# Mutating a minibinder against a MazG-domain protein

The surface covered by the binder was mostly helical, with methionines lying among charged side chains and an adjoining loop presenting a tyrosine and a leucine. It belonged to the NTP pyrophosphohydrolase MazG putative catalytic core domain-containing protein. All structures and binding outcomes here were computed, not measured.

Target sequence: MGKEHTFQELIEITKGVFREFEKVEQRPWTVEVTMMELSKQIGDLAKHIMVFEKYYLKEREENPNYKTTKEDIGDELADILYCLIRISEHYKINLEEAHLEARRNELKSLKKEPSF

Starting minibinder, 82 residues: SERERLLSELERLIEEYGLNWVRPFVELLRGHPEVSDRYAFDVIEKLGYILAYQAPAEGMSEEVLRRIDRLIDAAEAARAAA

Folding the sequences together gives this model.
């Protein structure tokens, strides 16, 4: 039983981490570089899903260097979230509020009143 | 350069098979020549996996998937050598 964090607390933890990286980076991450990294992480996720689901080439799926676990998929999801938070910080977007508003609008389009 | 050769092959696959939504990431990488070759090859490899994931959904043959896999393999080898 671990401690639960709110979404906003996870965002603040993440912002703290990339501020520490900024102190030692010789070249700050621009939003363009962050987008490049995001595409790389999506590719990693695609690789892990294809191998996990056996949706790729058989010889790749059977290669022990390509063996993939649920934890590997989780790691890529976490890295994608990191990139999303970094982009939101660049544009000063409240990511939690943006997420809630999108979900509210989706429910309204289905003729349902959001309770959040 | 090996970076440009692999980017050109990736672009050919995108054009030949109508996977144009990936093209902006190729252009983004080309716009940043200052990134290391090792990093660039890593990006190319992973864009290759995005194409490989998409190919069956587009009804593409195993031969197309193997063309994409050869690009992935070449990018992986280039990254290891960089």

Binder helix 2 lay near target Met36, helix 3 ran from there to target Met50, and helix 4 met target Tyr56, Leu57, Glu59 and Arg60. Each candidate was made from the baseline, the best design up to that point.

## 1. Val43Tyr

Against the starting baseline, Val43Tyr won on predicted binding. Both side chains at this helix 3 position rested on target Met36 and Lys40, but the larger ring may have covered their nonpolar carbons more fully. Binder Tyr49 also gained contact with target Tyr66. The mutation was carried forward.

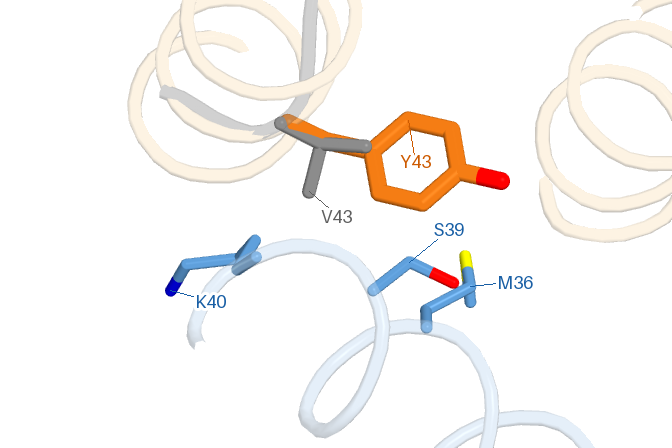
Val43Tyr, with the old side chain in gray, the new one in orange, and target Met36, Ser39 and Lys40 in blue. The close-ups each come from a single predicted structure, whose polar contacts are dashed; some don't hold up in repeat predictions, and the text doesn't count them.

## 2. Asp69Glu

Asp69Glu was predicted to be strongly unfavorable for binding and was dropped. Like aspartate, glutamate on helix 4 hydrogen-bonded to target Tyr56 and formed a salt bridge with Arg60. However, binder Ala52 and Leu65 lost target Tyr56, and binder Tyr49 lost target Met50. Accommodating the extra methylene may have loosened the surrounding packing.

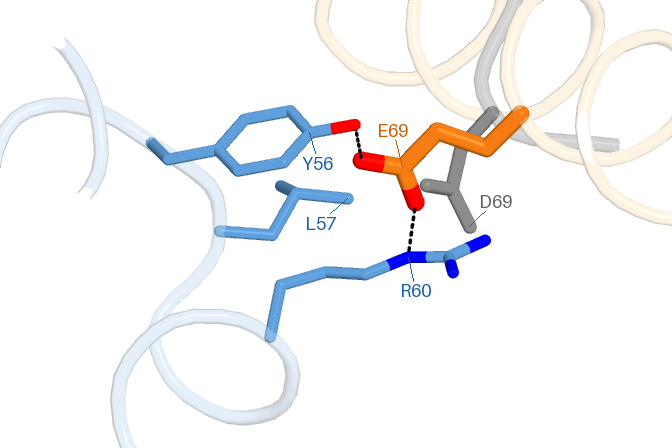
Asp69Glu beside target Tyr56, Leu57 and Arg60.

## 3. Tyr39Phe/Tyr43Val/Tyr49Asp

The Tyr39Phe/Tyr43Val/Tyr49Asp variant was expected to be far less able to bind, and the baseline stood. No reliable complex emerged. Previously, binder Tyr39 had hydrogen-bonded to target Glu37, while binder Tyr49 lay among target Gly43, Lys47, Met50, Tyr56 and Tyr66. Removing a hydroxyl and two rings from helix 3 plausibly cost both polar and nonpolar contact, though the effects could not be separated.

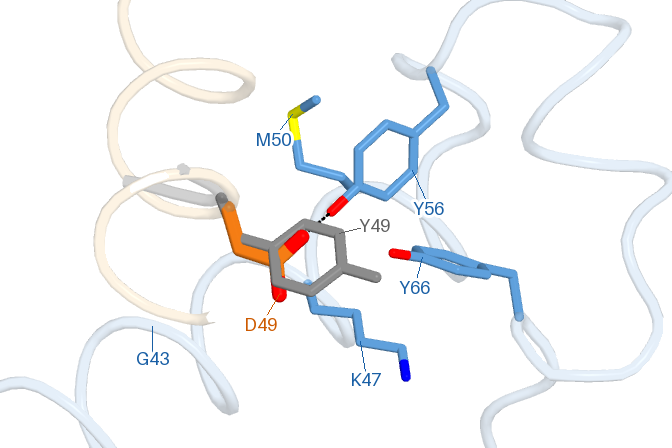
Tyr49Asp with target Gly43, Lys47, Met50, Tyr56 and Tyr66.

## 4. Lys46Ile

Lys46Ile amounted to a large downgrade in modelled binding and was discarded. Isoleucine on helix 3 still touched target Lys40, Gly43 and Asp44, but could not replace lysine's salt bridge to Asp44. Packing alone was apparently insufficient beside that carboxylate.

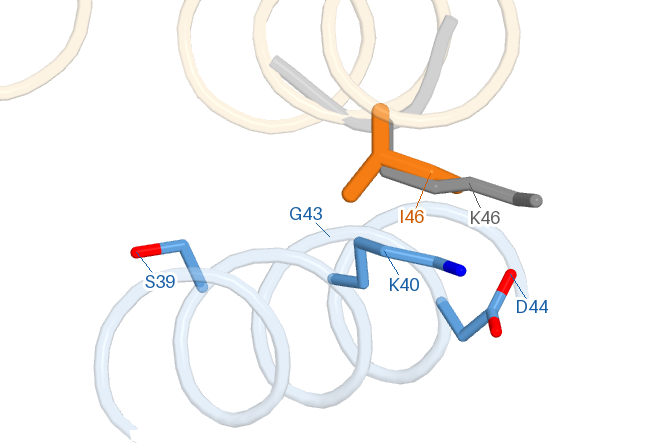
Lys46Ile with target Ser39, Lys40, Gly43 and Asp44.

## 5. Tyr39Gln

The binder received Tyr39Gln, and the computed outcome was a decline. The helix 3 tyrosine had leaned on target Met36 and Lys40 and hydrogen-bonded to Glu37, whereas glutamine only grazed Glu37 and Lys40. Binder Tyr43 picked up a hydrogen bond to target Glu37, which seemingly did not make up for the missing ring. Tyr39 was retained.

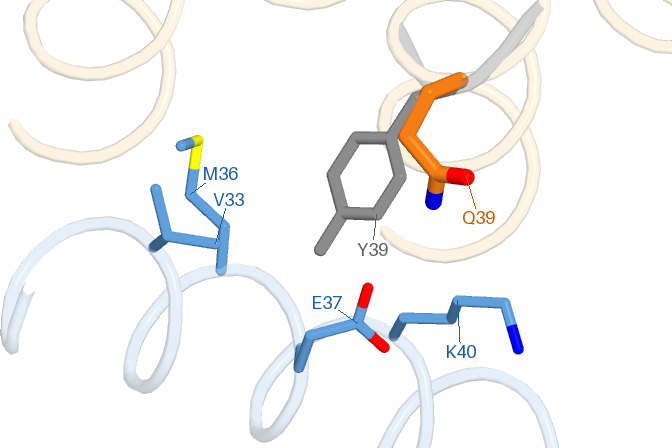
Tyr39Gln near target Val33, Met36, Glu37 and Lys40.

## 6. Tyr39Thr/Tyr43Ile/Tyr49His

Against the baseline, Tyr39Thr/Tyr43Ile/Tyr49His lost heavily on predicted binding and was set aside. The binder could not be placed with confidence, leaving its new contacts unknown. The smaller side chains probably could not cover the stretch from target Met36 to Tyr66 as the helix 3 tyrosines had, but no single mutation could be blamed.

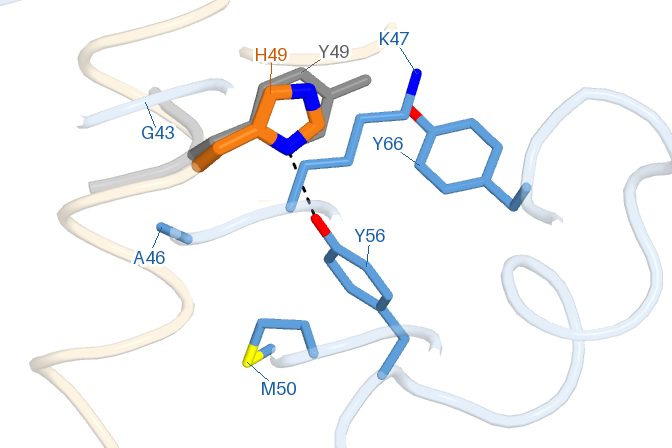
Tyr49His with target Gly43, Ala46, Lys47, Met50, Tyr56 and Tyr66.

## 7. Phe25Leu/Leu65Pro/Glu76Asp

Phe25Leu/Leu65Pro/Glu76Asp was predicted to be favorable for binding and became the baseline. On helix 2, Leu25 only brushed target Met35 and Ser39, where phenylalanine had packed. On helix 4, Pro65 kept target Leu57 but gave up Tyr56, and the shorter Asp76 lost the hydrogen bond to target Tyr66.

Meanwhile, binder Glu62 and Asp69 gained packing against target Leu57 and Tyr56, respectively. Proline restricts the backbone and might have reseated helix 4 against that loop. Still, the mutated residues themselves lost contacts, and none was tested alone, so the cause remained uncertain.

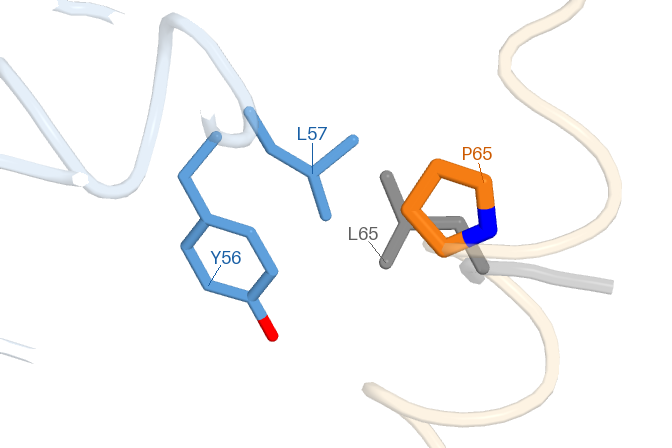
Leu65Pro beside target Tyr56 and Leu57.

## 8. Glu34Lys

Glu34Lys was expected to leave the binder less able to bind, and it was not kept. This loop glutamate had been marginally in touch with target Arg27, while lysine found no lasting partner. Binder Glu62 also lost target Leu57. Reversing the charge may have turned a weak attraction to the arginine into repulsion.

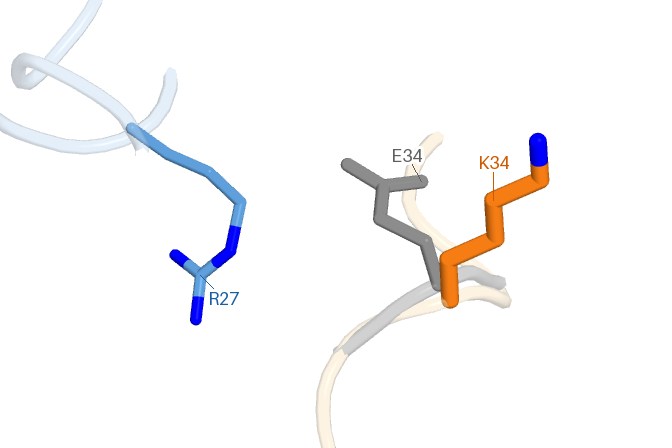
Glu34Lys near target Arg27.

## 9. Lys46Val

Lys46Val registered as a steep downgrade in predicted binding, so lysine stayed. No dependable binding arrangement was found. Valine is short, uncharged and poorly suited to helices. As with isoleucine, losing the salt bridge to target Asp44 was a likely cause.

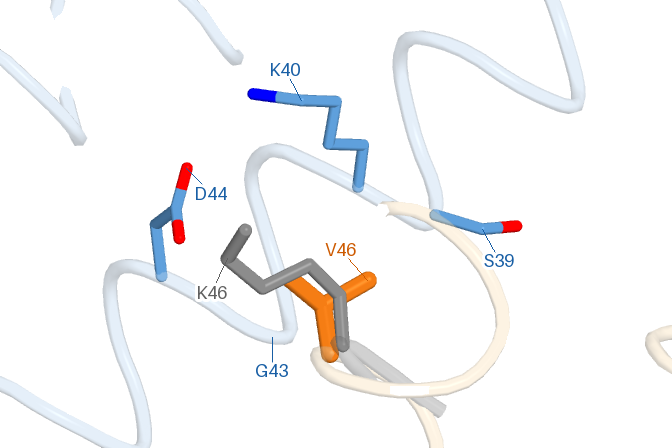
Lys46Val with target Ser39, Lys40, Gly43 and Asp44.

## 10. Arg66Ile

Arg66Ile was introduced, and modelled binding declined sharply. The helix 4 arginine had lain against target Leu57 and paired with Glu59, whereas isoleucine held neither. Binder Glu62 and Pro65 also came away from target Leu57, suggesting that the long, charged side chain helped secure this part of the helix. The baseline was unchanged.

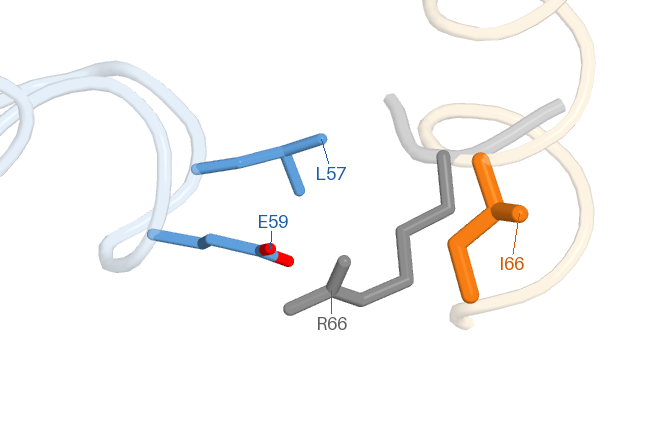
Arg66Ile beside target Leu57 and Glu59.

## 11. Leu25Phe/Tyr43Phe/Ile50Thr

Compared with the baseline, Leu25Phe/Tyr43Phe/Ile50Thr lost by a wide margin on predicted binding and was dropped. Phe25 regained packing on target Met35 and Ser39, and Phe43 kept the tyrosine's partners. Thr50, however, only skimmed target Ile42 and Gly43, where isoleucine had sat, and helix 4 lost packing on the target loop. A small polar residue may have suited that nonpolar patch poorly, although its effect was not isolated.

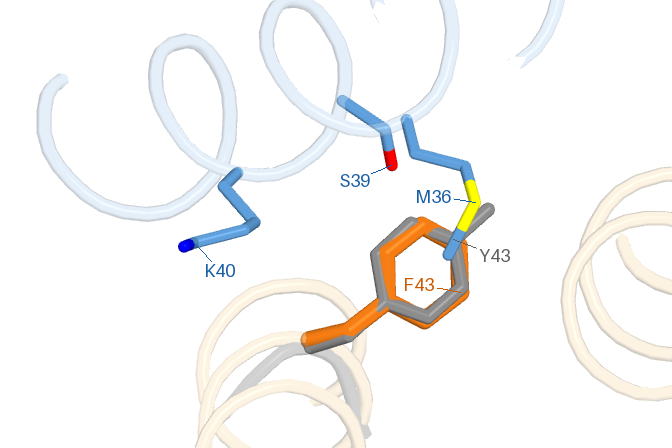
Tyr43Phe with target Met36, Ser39 and Lys40.

## 12. Arg66His/Asp69Ile/Asp73Tyr

Arg66His/Asp69Ile/Asp73Tyr was computed to be highly unfavorable for binding and was discarded. Helix 4 lost its salt bridges to target Glu59 and Arg60 and its hydrogen bond to Tyr56, with neither His66 nor Ile69 maintaining contact. Tyr73 lay against target Leu57 and Arg60 and hydrogen-bonded to Glu59, apparently too little to replace the charge pairing.

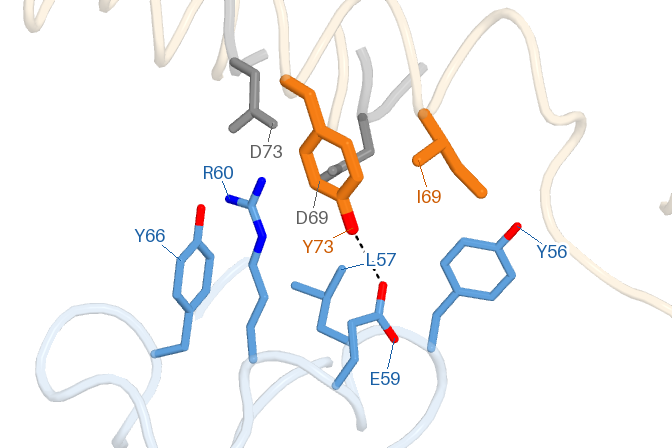
Asp69Ile/Asp73Tyr with target Tyr56, Leu57, Glu59, Arg60 and Tyr66.

## 13. Tyr43Leu/Tyr53His/Pro65Lys

The Tyr43Leu/Tyr53His/Pro65Lys variant was predicted to be much less able to bind, and the baseline held. On helix 3, Leu43 lost target Ser39, while His53 lost target Ile49 and hydrogen-bonded to Tyr55. Binder Lys65 traded packing on target Leu57 for hydrogen bonds to the backbone of Tyr55 and Tyr56. Together, the new polar contacts may not have repaid the lost packing.

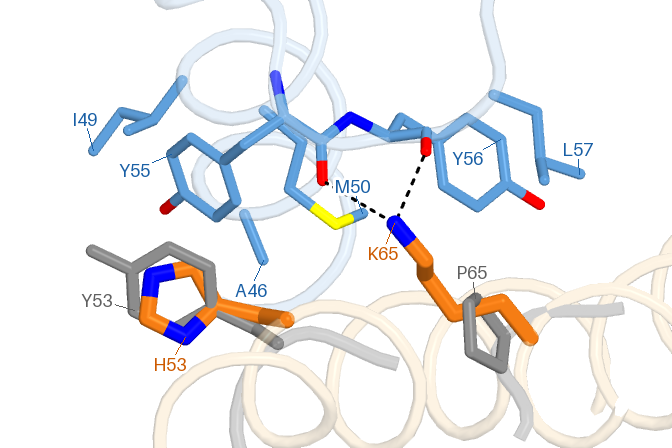
Tyr53His/Pro65Lys with target Ala46, Ile49, Met50, Tyr55, Tyr56 and Leu57.

## 14. Leu29Asp

Leu29Asp counted as roughly neutral for predicted binding and was not adopted. Aspartate on helix 2 touched target Met36 as leucine had. Elsewhere, binder Tyr39 gained a hydrogen bond to the backbone of target Glu37, while binder Tyr43 lost target Lys40. Tolerance of a charge suggested that position 29 was partly exposed to solvent.

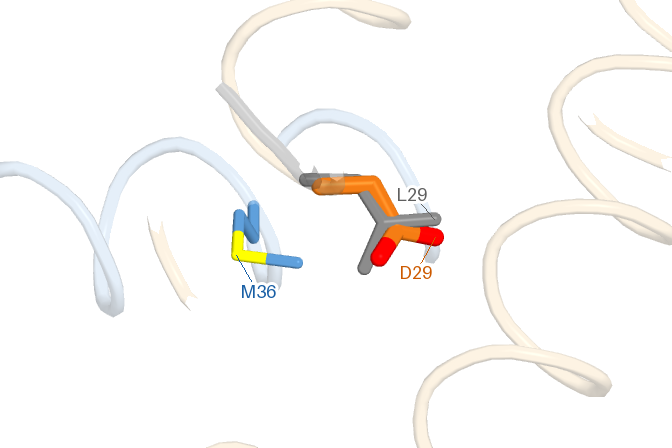
Leu29Asp beside target Met36.

## 15. Tyr43Val

The reversion Tyr43Val was made, and the result was a large decline in computed binding. Valine kept target Lys40 but lost Met36 and Ser39, and binder Glu62 and Pro65 parted from target Leu57. As in candidate 1, the ring's reach appeared to matter. Tyr43 remained.

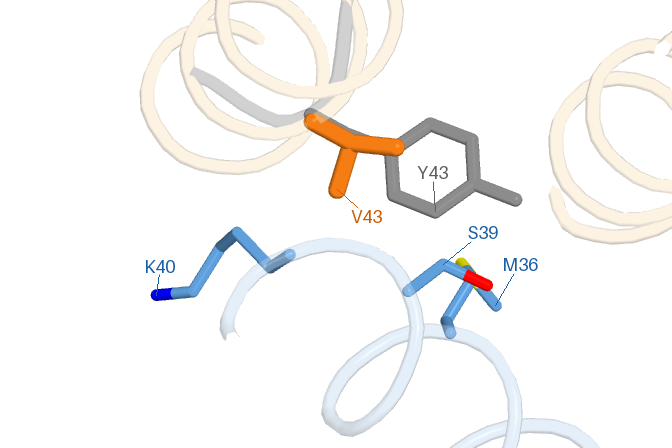
Tyr43Val with target Met36, Ser39 and Lys40.

## 16. Lys46Pro/Asp69Ala/Ile72Val

Against the baseline, Lys46Pro/Asp69Ala/Ile72Val lost badly on predicted binding and was dropped. Pro46 gave up the salt bridge to target Asp44 and may have distorted helix 3. Ala69 could not bond to target Tyr56 or Arg60, and Val72 on helix 4 lost isoleucine's faint contact with target Tyr56 and Tyr66. The missing polar bonds were a plausible cause, though each mutation's share was unknown.

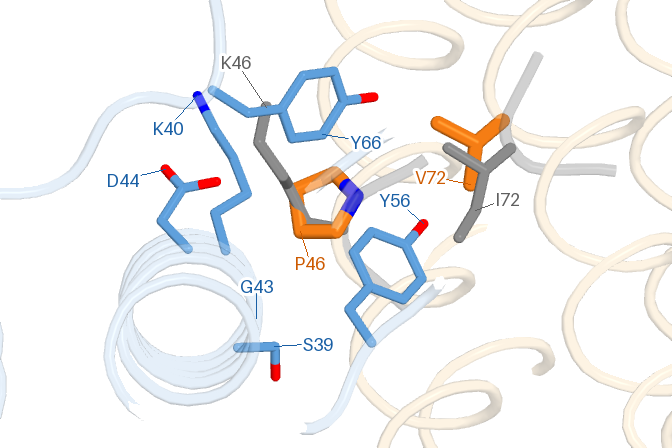
Lys46Pro/Ile72Val with target Ser39, Lys40, Gly43, Asp44, Tyr56 and Tyr66.

## The best design and what the target wants

Candidate 7 was best overall, carrying Phe25Leu/Val43Tyr/Leu65Pro/Glu76Asp. Its predicted binding was far better than the starting design's, and its interface was modelled with confidence.

Final sequence: SERERLLSELERLIEEYGLNWVRPLVELLRGHPEVSDRYAFDYIEKLGYILAYQAPAEGMSEEVPRRIDRLIDAADAARAAA

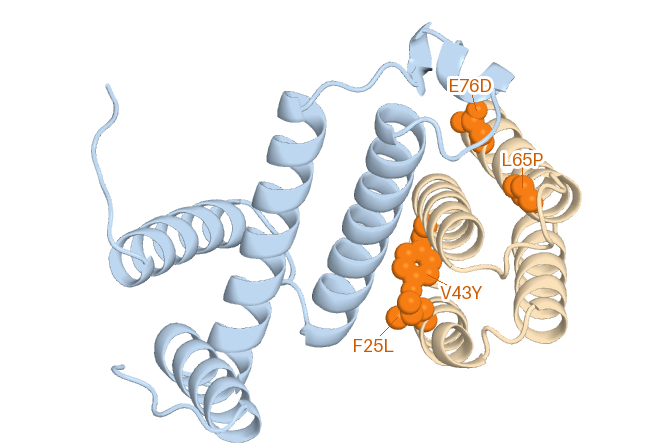
The final complex, with the target in pale blue, the binder in pale orange, and side chains that differ from the start as orange spheres.

On binder helix 3, the predictions favored tyrosines at 39 and 43 over the target's Met36 to Lys40 stretch, and lysine at 46 opposite target Asp44. Large aromatic or nonpolar residues at 49, 50 and 53 also appeared preferred around target Ile42, Ile49 and Met50, though that evidence came only from combined mutations.

On helix 4, they favored arginine at 66 for target Glu59 and aspartate at 69 for target Tyr56 and Arg60. Binder Asp73 also paired with that arginine, and Pro65 fitted against target Leu57, but neither was tested alone. Binder position 29 tolerated either leucine or aspartate.

The predictions argued against shrinking the interface tyrosines, exchanging salt bridges for branched hydrophobic residues, placing a positive charge near target Arg27, or lengthening binder Asp69 even with its charge preserved.